# A helical minibinder on the strands and loops of a But2 domain

The surface covered by this binder was a patch of beta strand ringed by loops, with exposed backbone and several aromatic side chains. It belonged to a ubiquitin 3 binding protein But2 C-terminal domain-containing protein from an unclassified Monosporascus. All structures and outcomes here are a model's predictions, plausible but untested by experiment.

Target sequence: MTPPSTPMGTGSPEELPQPTMYNLNSSDADRGEPPVDYFQVEAQEEVSIEQAAVFRGIPAGARLCKLMWRQAGSAERCFSVDGHGLTAVRQLSGFPGEDEPVTFNSLRAFDRGNATTFSPDFSFWPDHDGPFEHMAGAMTCSQEIYLRIAVNRSYGDGSIYLDQDEKNGFYIQYTL

Starting binder, 75 residues: MKTIEELFEGLTPRRRWALWEQIMNKYAEDAAVLRAVNSLPPELIFRAQAQAPLTEEDKADGEELLARFDRIVAQ

The predicted pose of the binder on its target:
Amino acid sequence: MTPPSTPMGTGSPEELPQPTMYNLNSSDADRGEPPVDYFQVEAQEEVSIEQAAVFRGIPAGARLCKLMWRQAGSAERCFSVDGHGLTAVRQLSGFPGEDEPVTFNSLRAFDRGNATTFSPDFSFWPDHDGPFEHMAGAMTCSQEIYLRIAVNRSYGDGSIYLDQDEKNGFYIQYTL
Amino acid sequence: MKTIEELFEGLTPRRRWALWEQIMNKYAEDAAVLRAVNSLPPELIFRAQAQAPLTEEDKADGEELLARFDRIVAQ
């Protein structure tokens, strides 16, 4: 009887980078925009720019899912915070279909009252060189994860920009 | 006996963050524990995270504090 040559169920954490990012503008709340390659949210007076992030391709059977974000060394990124950088990140119950625009308003139907919420704080990190990886929080794994990201207006106005690429921005960490 | 919120309120901001990271790592698959922690006011935990990376001493403090958290959730 020969034992298996490779143990099952152990390994290093995996990453799912490169969510699809969509701009959501409160001043043009029914307008859909094409995806963008950056993280940017803003709240100023009555106006906000929020984003949606869509992660697809988390394998069935994935465990230990964490929303993460990272920053490269300062020479390899654009990263700024004006005002405050505390966010509210809500997990959505679904997402508009392929033929429907992703807009500030169209996401309301999927923003349920008991949604998981994280509040990563970007406020002081532009002043740190890097690289750094940050945990926003742990969540139940799903093959697709849909997030709505905004400035946490309980702390007033703020604006955050961070590149969203292989070295910067949001990603999911999981284990098989 | 302390509640989860009372435990956090009695800590410095650095120790709150250090404990929170330990909880996320240990209880990542425990939906009830995660819901209880995620219901805390964001300013109790997240504002503290923004000041500087955790040191090895901070991480050791977090590990010690996790034992207190474990006792609370085991009840």

The binder's helix 2 lay along the target's Met135–Ala138 strand, and the following loop reached Arg63 and Leu64. Helix 4 faced the target's Ser119 and Tyr155, with the next loop running past Trp125. Below, residues numbered 60 or lower are the binder's, and higher ones are the target's. Each trial edited the running best, initially the starting design, and was compared with it.

## The binder's contact loops

Owing to E29Q+R47Y, the predicted complex weakened in trial 1. The binder's Glu29 had formed a salt bridge with the target's Arg63. Neutral glutamine stayed beside Arg63 and hydrogen-bonded to the Leu64 backbone, but could not pair charges. Meanwhile, Arg47 had rested against the target's Tyr155, and its replacement found no lasting partner. Either loss could have mattered.

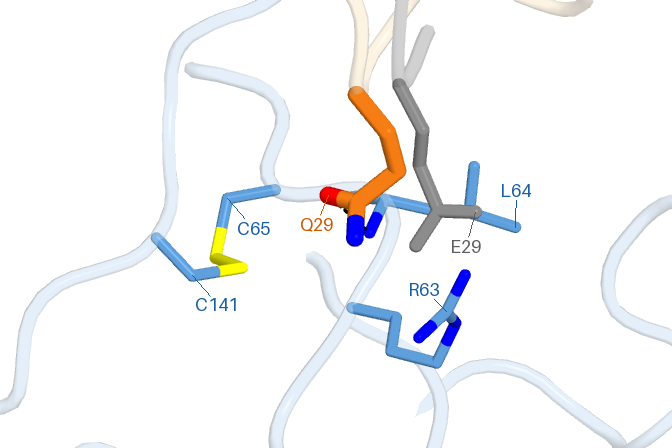
E29Q near Arg63 and Leu64, with the old side chain in gray, the new one in orange and the target's residues in blue. Only one of the repeated predictions is pictured each time, with dashes for its possible hydrogen bonds; the text goes by what most predictions agree on, which may be fewer bonds.

Trial 2 was L34M+R47T+Q49K, and the predicted call was worse. The binder's Leu34 had sat against Ala138 on the target strand, which the more flexible methionine only grazed. Threonine, much shorter than Arg47, gave up Tyr155 and just brushed Asp121. Position 49 had no regular partner before or after, so the loosening at 34 and 47 was the likelier explanation.

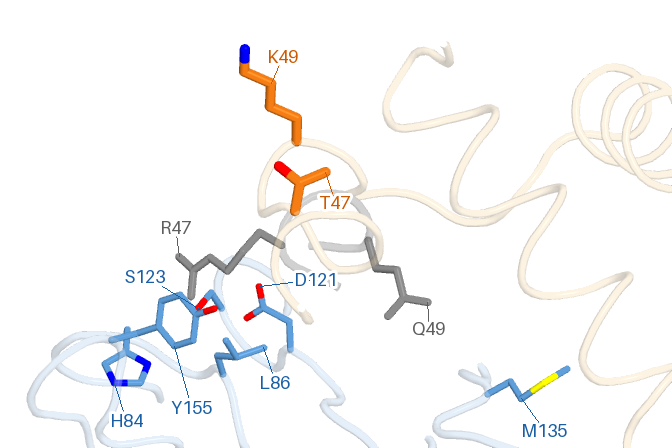
R47T and Q49K, with target residues including Leu86, Asp121 and Tyr155.

In trial 3, the W17K+Q51R+A60R variant's engagement with the target likely intensified, and it became the running best. Arg51 kept the backbone hydrogen bond that glutamine had made to the target's His128 and added contact with Phe124, plausibly because a long arginine can lie along an aromatic ring. Lys17 surrendered most of the tryptophan's contact with Trp125, while position 60 stayed clear of the target. Arg51 offered the visible gain, though it was not tested alone.

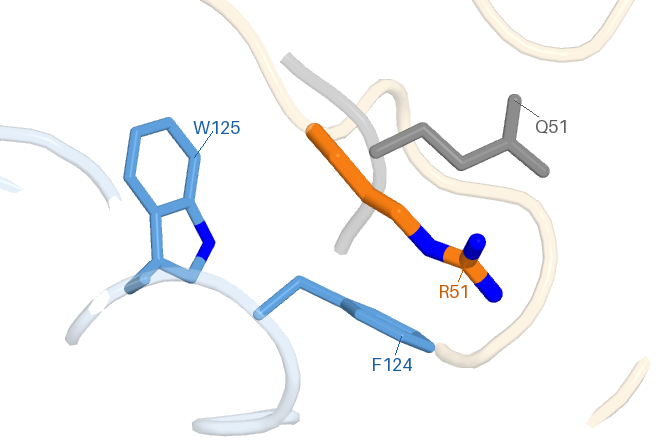
Q51R beside the target's Phe124 and Trp125.

## Helix 4 and the target's Tyr155

With E29R+E43Y+F46L, the predicted complex weakened greatly in trial 4. The model could not place this binder reliably, leaving no new contacts to interpret. The edits had put a positive charge where Glu29 paired with the target's Arg63, replaced the glutamate that hydrogen-bonded to Tyr155, and removed the Phe46 ring from beside Ser119. Their separate costs could not be told apart.

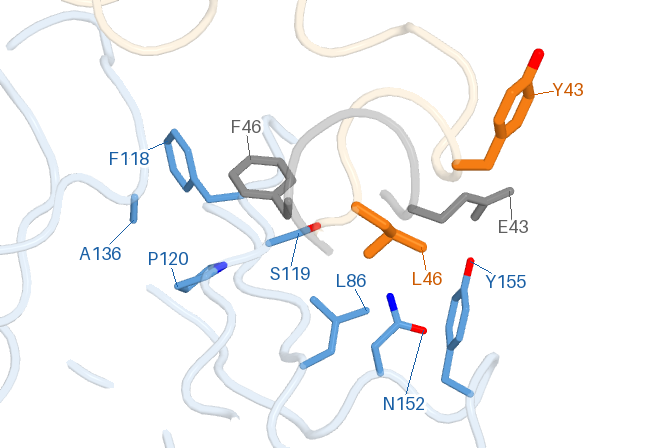
F46L and E43Y among target residues including Phe118, Ser119 and Tyr155.

For trial 5, R15Q+P42D, the model's call was better, and both edits were carried forward. The binder's Pro42 had only skimmed the target's Leu86, Ser119, Asn152 and Tyr155. Aspartate settled against Leu86 and Tyr155, bringing a polar group to a partly polar site. Position 15 made no lasting contact in either form, although an indirect contribution remained possible. The Glu29–Arg63 salt bridge disappeared despite the improvement, suggesting that it was dispensable.

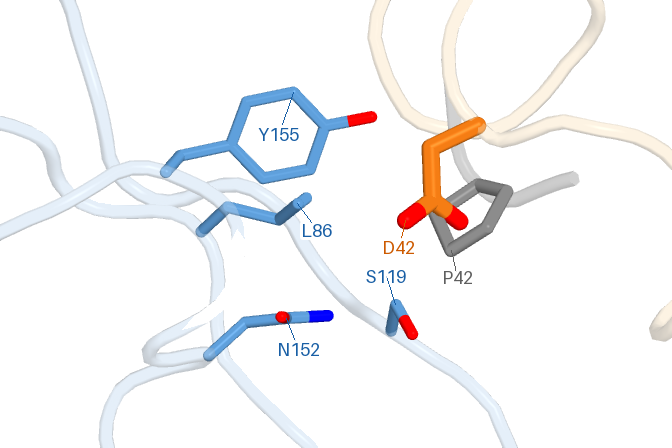
P42D with the target's Leu86, Ser119, Asn152 and Tyr155.

The E43Y+A52Y variant of trial 6 likely lost much of its hold on the target. The binder's Glu43 had both leaned on Tyr155 and hydrogen-bonded to it, as a carboxylate readily does with a phenolic hydroxyl. Tyrosine in its place hardly reached that residue. Tyr52, for all its bulk, came no more firmly against the target's Trp125 than alanine had. Phe46 also lost a contact it had acquired with the target's Phe118.

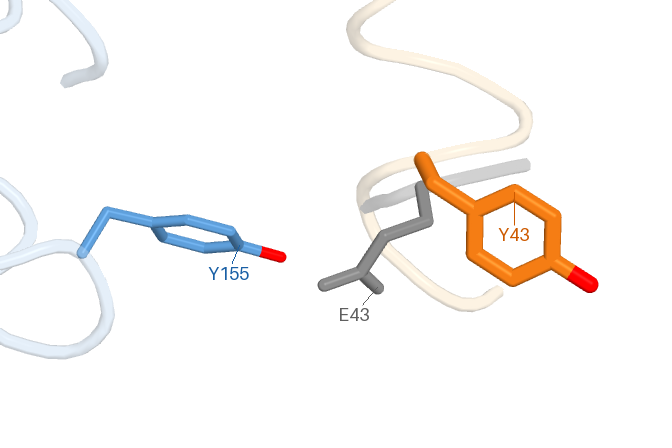
E43Y next to the target's Tyr155.

Owing to R47I alone, the modelled complex weakened sharply in trial 7. The binder's Arg47 by then lay against both Leu86 and Tyr155, whereas isoleucine left them and merely brushed Asp121. Phe46 again parted from Phe118, and the return of the Glu29–Arg63 salt bridge did not compensate. Arginine's reach and flat guanidinium group probably suited this site in a way that a short, branched hydrocarbon could not.

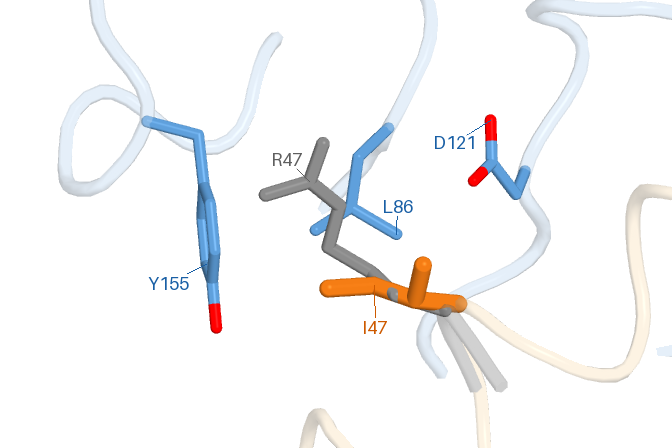
R47I with the target's Leu86, Asp121 and Tyr155.

## Around the target's Thr117–Asp121 loop

Trial 8 brought R35K+F46Y+R51P, and the predicted call was no real difference, so the running best stood. Tyr46 preserved the ring's contacts with the target's Phe118 and Ser119, added Pro120, and hydrogen-bonded to the Ala136 backbone. Pro51 gave up a salt bridge that arginine had formed with Asp121 but kept Phe124 and the backbone bond to His128. Position 35 remained unengaged. Elsewhere, Asp42 bonded to Ser119 and Glu29 paired with Arg63. Gains and losses may have cancelled.

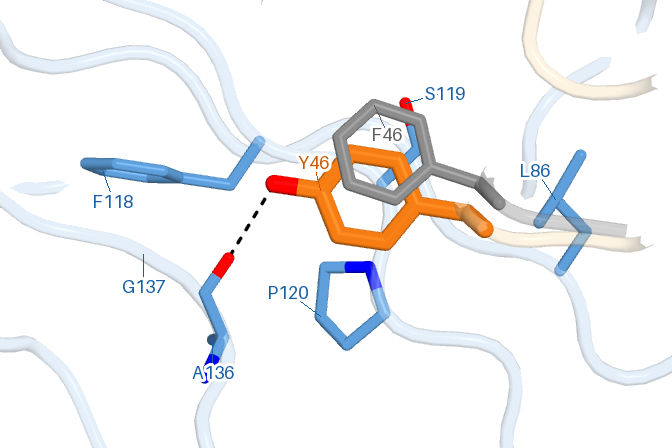
F46Y among target residues including Phe118, Ser119, Pro120 and Ala136.

In trial 9, the N38T variant's engagement likely faded a great deal. Asn38, on the binder's helix 3, had hydrogen-bonded to the backbone of the target's Thr117. Threonine is polar too, but its shorter side chain apparently could not span the gap. Glu43 also let go of Tyr155 and Glu21 of Met135, even as the Glu29 salt bridge returned, suggesting that Asn38 helped seat the whole binder.

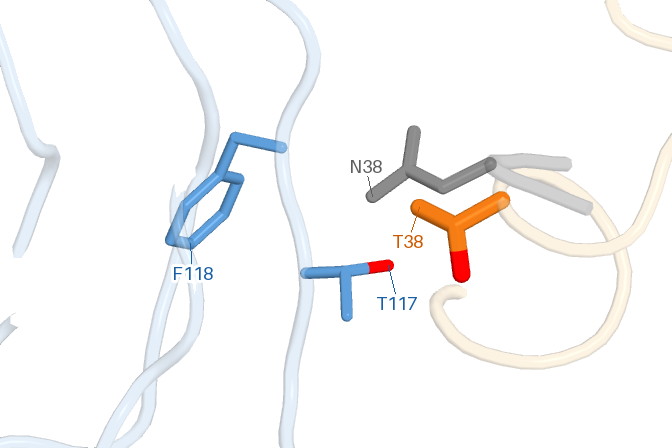
N38T beside the target's Thr117 and Phe118.

With D42V+R47A+R51F, trial 10 gave a much weaker predicted complex. Val42 retained aspartate's contacts with the target's Leu86 and Tyr155, but Ala47 reached neither. Phe51 lay against Phe124 and Trp125, at the expense of the Asp121 salt bridge and the His128 backbone bond. The binder's Glu21 and Phe46 also slipped from Met135 and Phe118. The new aromatic contact evidently did not offset these losses.

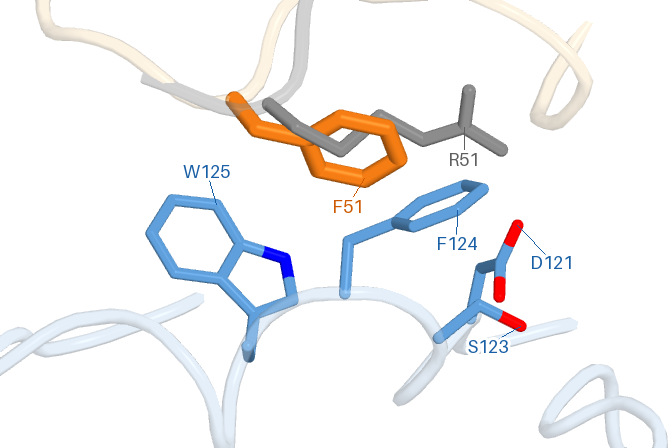
R51F with the target's Asp121, Ser123, Phe124 and Trp125.

For E29Q+R35Y+R47K in trial 11, the computed call was far worse. Gln29 kept Arg63 but lost both the contact with Leu64 and the bond to its backbone. Tyr35, like the arginine before it, found no partner. Lys47 preserved the positive charge yet held neither Leu86 nor Tyr155, hinting that arginine's shape mattered there as well. Glu43 also loosened against Tyr155, and Phe46 left Phe118.

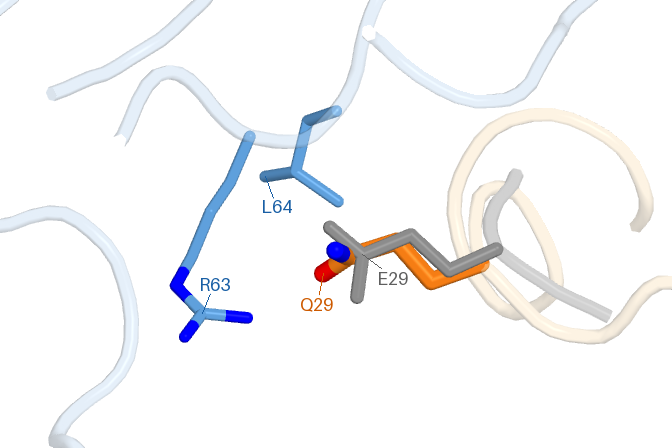
E29Q beside the target's Arg63 and Leu64.

The E43A variant's engagement likely faded in trial 12. Alanine could not hydrogen-bond to the target's Tyr155 and was too small to do more than graze it. The Glu21–Met135 and Phe46–Phe118 contacts went too, while the Glu29 salt bridge reappeared. This single edit showed that the model favored glutamate here, probably for its combination of reach and an acceptor at the tip.

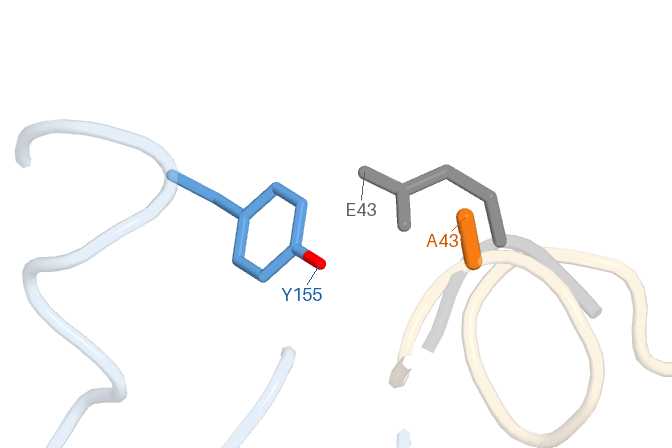
E43A next to the target's Tyr155.

## The Met135–Ala138 strand and its flanks

Owing to W20Y, the predicted complex strengthened in trial 13, and this became the running best. The binder's Trp20 had spread across the target's Met135, Ala136 and Gly137. Tyrosine traded that broad contact for a hydrogen bond to the Ala136 backbone, presumably through its hydroxyl. With no other edit involved, the gain suggested that this exposed stretch of strand suited a well-placed polar group better than a larger ring.

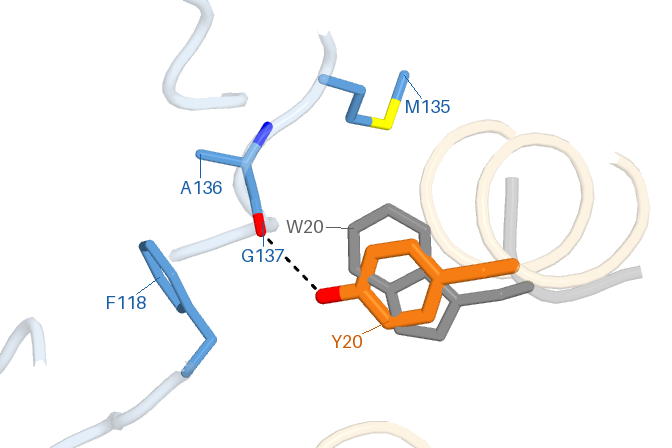
W20Y with the target's Phe118, Met135, Ala136 and Gly137.

Trial 14 combined E21V+R47M+R51K, and the predicted call was much worse. Val21 scarcely reached the target's Met135, where the longer glutamate had rested. Met47, though long and flexible, did not take over arginine's place at Leu86 and Tyr155. Lys51 kept Phe124 but lost the His128 backbone bond. Phe46 exchanged Phe118 for Leu86, and Asn25 gained a hydrogen bond to Lys66, apparently too little to make up the difference.

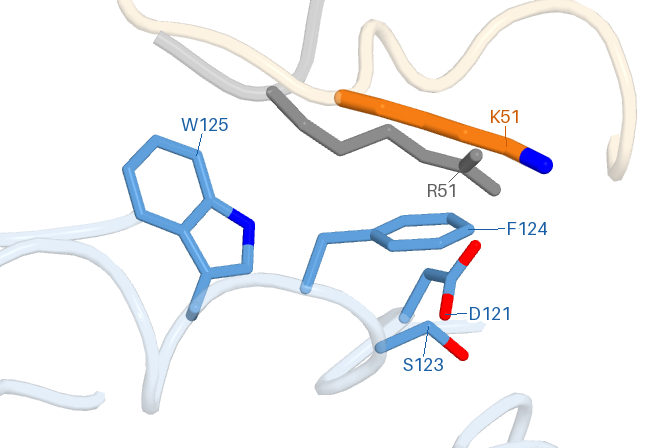
R51K with the target's Asp121, Ser123, Phe124 and Trp125.

In trial 15, the E21A+N25D+E29W variant's engagement likely fell steeply. Asp25 turned asparagine's simple contact with the target's Lys66 into a salt bridge. However, Ala21 largely withdrew from Met135, and bulky Trp29 only skimmed Leu64, abandoning Arg63 and the backbone bond. Tyr20 lost its bond to Ala136 as well. Any benefit from the new charge pair was hidden among these losses.

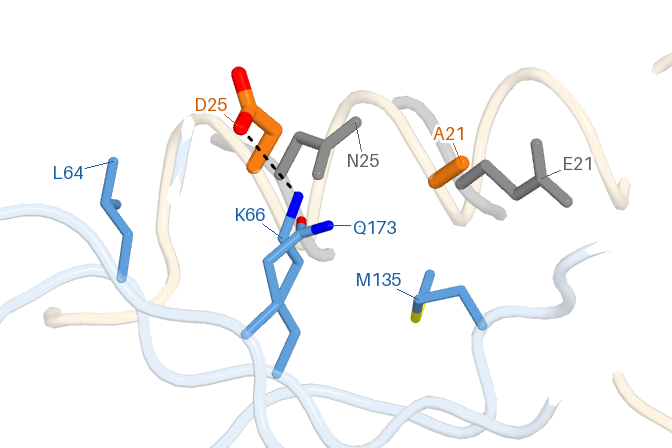
N25D and E21A, with target residues including Leu64, Lys66 and Met135.

With A28I+E43G, the modelled complex weakened markedly in trial 16. Ile28 extended alanine's contact with the target's Leu64 to Lys66 and Ala138, and Ala48 gained a backbone bond to Asp121. But Gly43 had no side chain to bond with Tyr155, Glu29 lost Arg63 and its Leu64 backbone bond, and Asn38 released Thr117. Isoleucine may have crowded its neighbor, or glycine may have loosened helix 4.

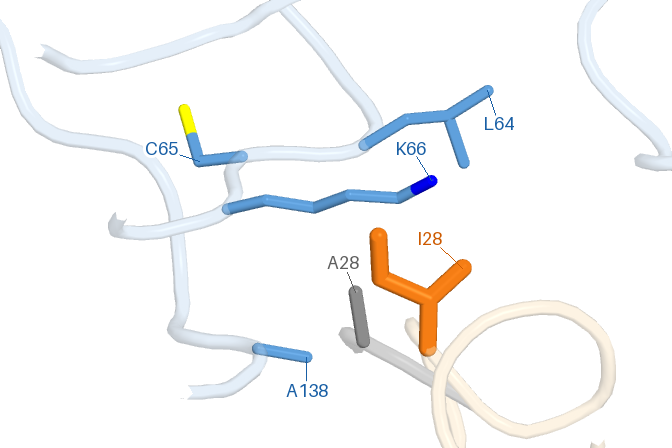
A28I among the target's Leu64, Cys65, Lys66 and Ala138.

For trial 17, E29Q+E43M+A50L, the model's call was far worse. Gln29 held Arg63 but not Leu64. Met43 offered length without a carboxylate and lost the bond to Tyr155, while Leu50 stayed as marginal to Trp125 as alanine. Phe46 left Phe118, and Arg47 left Leu86. New hydrogen bonds from Asn25 to Lys66 and Asp42 to Ser119, plus a Tyr20–Gly137 contact, did not make up for this.

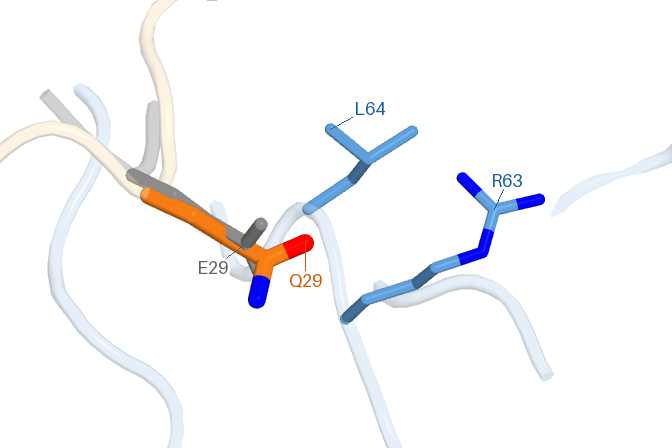
E29Q with the target's Arg63 and Leu64.

The F46M variant's engagement likely dropped sharply in trial 18. Methionine kept the target's Ser119 and reached Ala136 but lost Phe118. Asn38's bond to Thr117 and Asp42's contact with Tyr155 also vanished. Since tyrosine had been tolerated at 46 alongside other edits, a rigid aromatic ring probably braced this region better than a flexible chain.

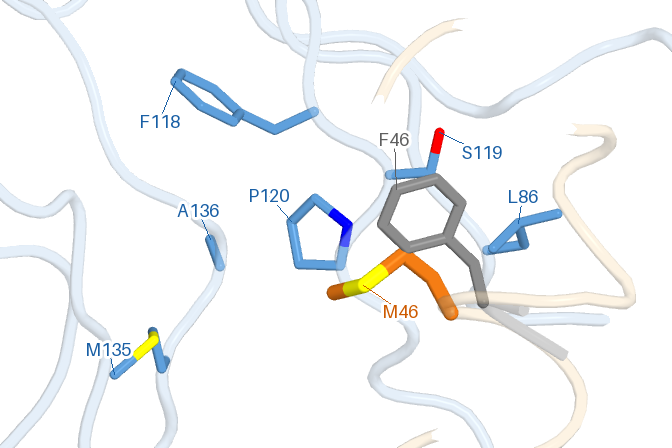
F46M among target residues including Phe118, Ser119 and Ala136.

## The whole interface

The overall best was the design from trial 13, carrying R15Q+W17K+W20Y+P42D+Q51R+A60R. It was predicted to bind far better than the starting design, with a confidently modelled interface.

Final binder: MKTIEELFEGLTPRQRKALYEQIMNKYAEDAAVLRAVNSLPDELIFRAQARAPLTEEDKRDGEELLARFDRIVAQ

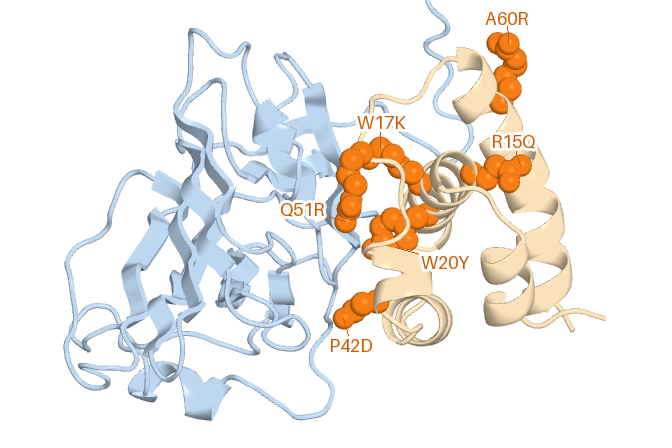
The final complex, with the target in pale blue, the binder in pale orange and side chains that differ from the start as orange spheres.

For this target, the predictions favored polar side chains able to reach exposed backbone, notably the binder's Tyr20 at Ala136 and Asn38 at Thr117. Around the target's Tyr155, they favored Glu43 for its hydrogen bond and Arg47 for its reach across to Leu86. Position 46 appeared to need an aromatic ring against Phe118 and Ser119. Single edits supported each of these choices.

Other preferences rested on combined edits. Asp42 fitted beside Leu86 and Tyr155 and bonded to Asn152 in the final model. Arg51 lay on Phe124 and kept a backbone bond to His128, though proline did both too. Glu21 at Met135, Leu34 at Ala138 and Glu29 at Arg63 and Leu64 also seemed worth keeping. Met24 on the strand and Pro53 against Trp125 and Phe132 contributed contacts but were never varied.

The predictions argued against replacing Arg47, even with lysine, removing the carboxylate at 43, shortening Asn38 or giving up the ring at 46. Extra bulk at 28, 50 or 52 rescued none of the variants that carried it, and the Arg63 salt bridge was a poor guide to success. A new contact was generally not worth having if the established ones at Thr117, Phe118 or Tyr155 loosened with it.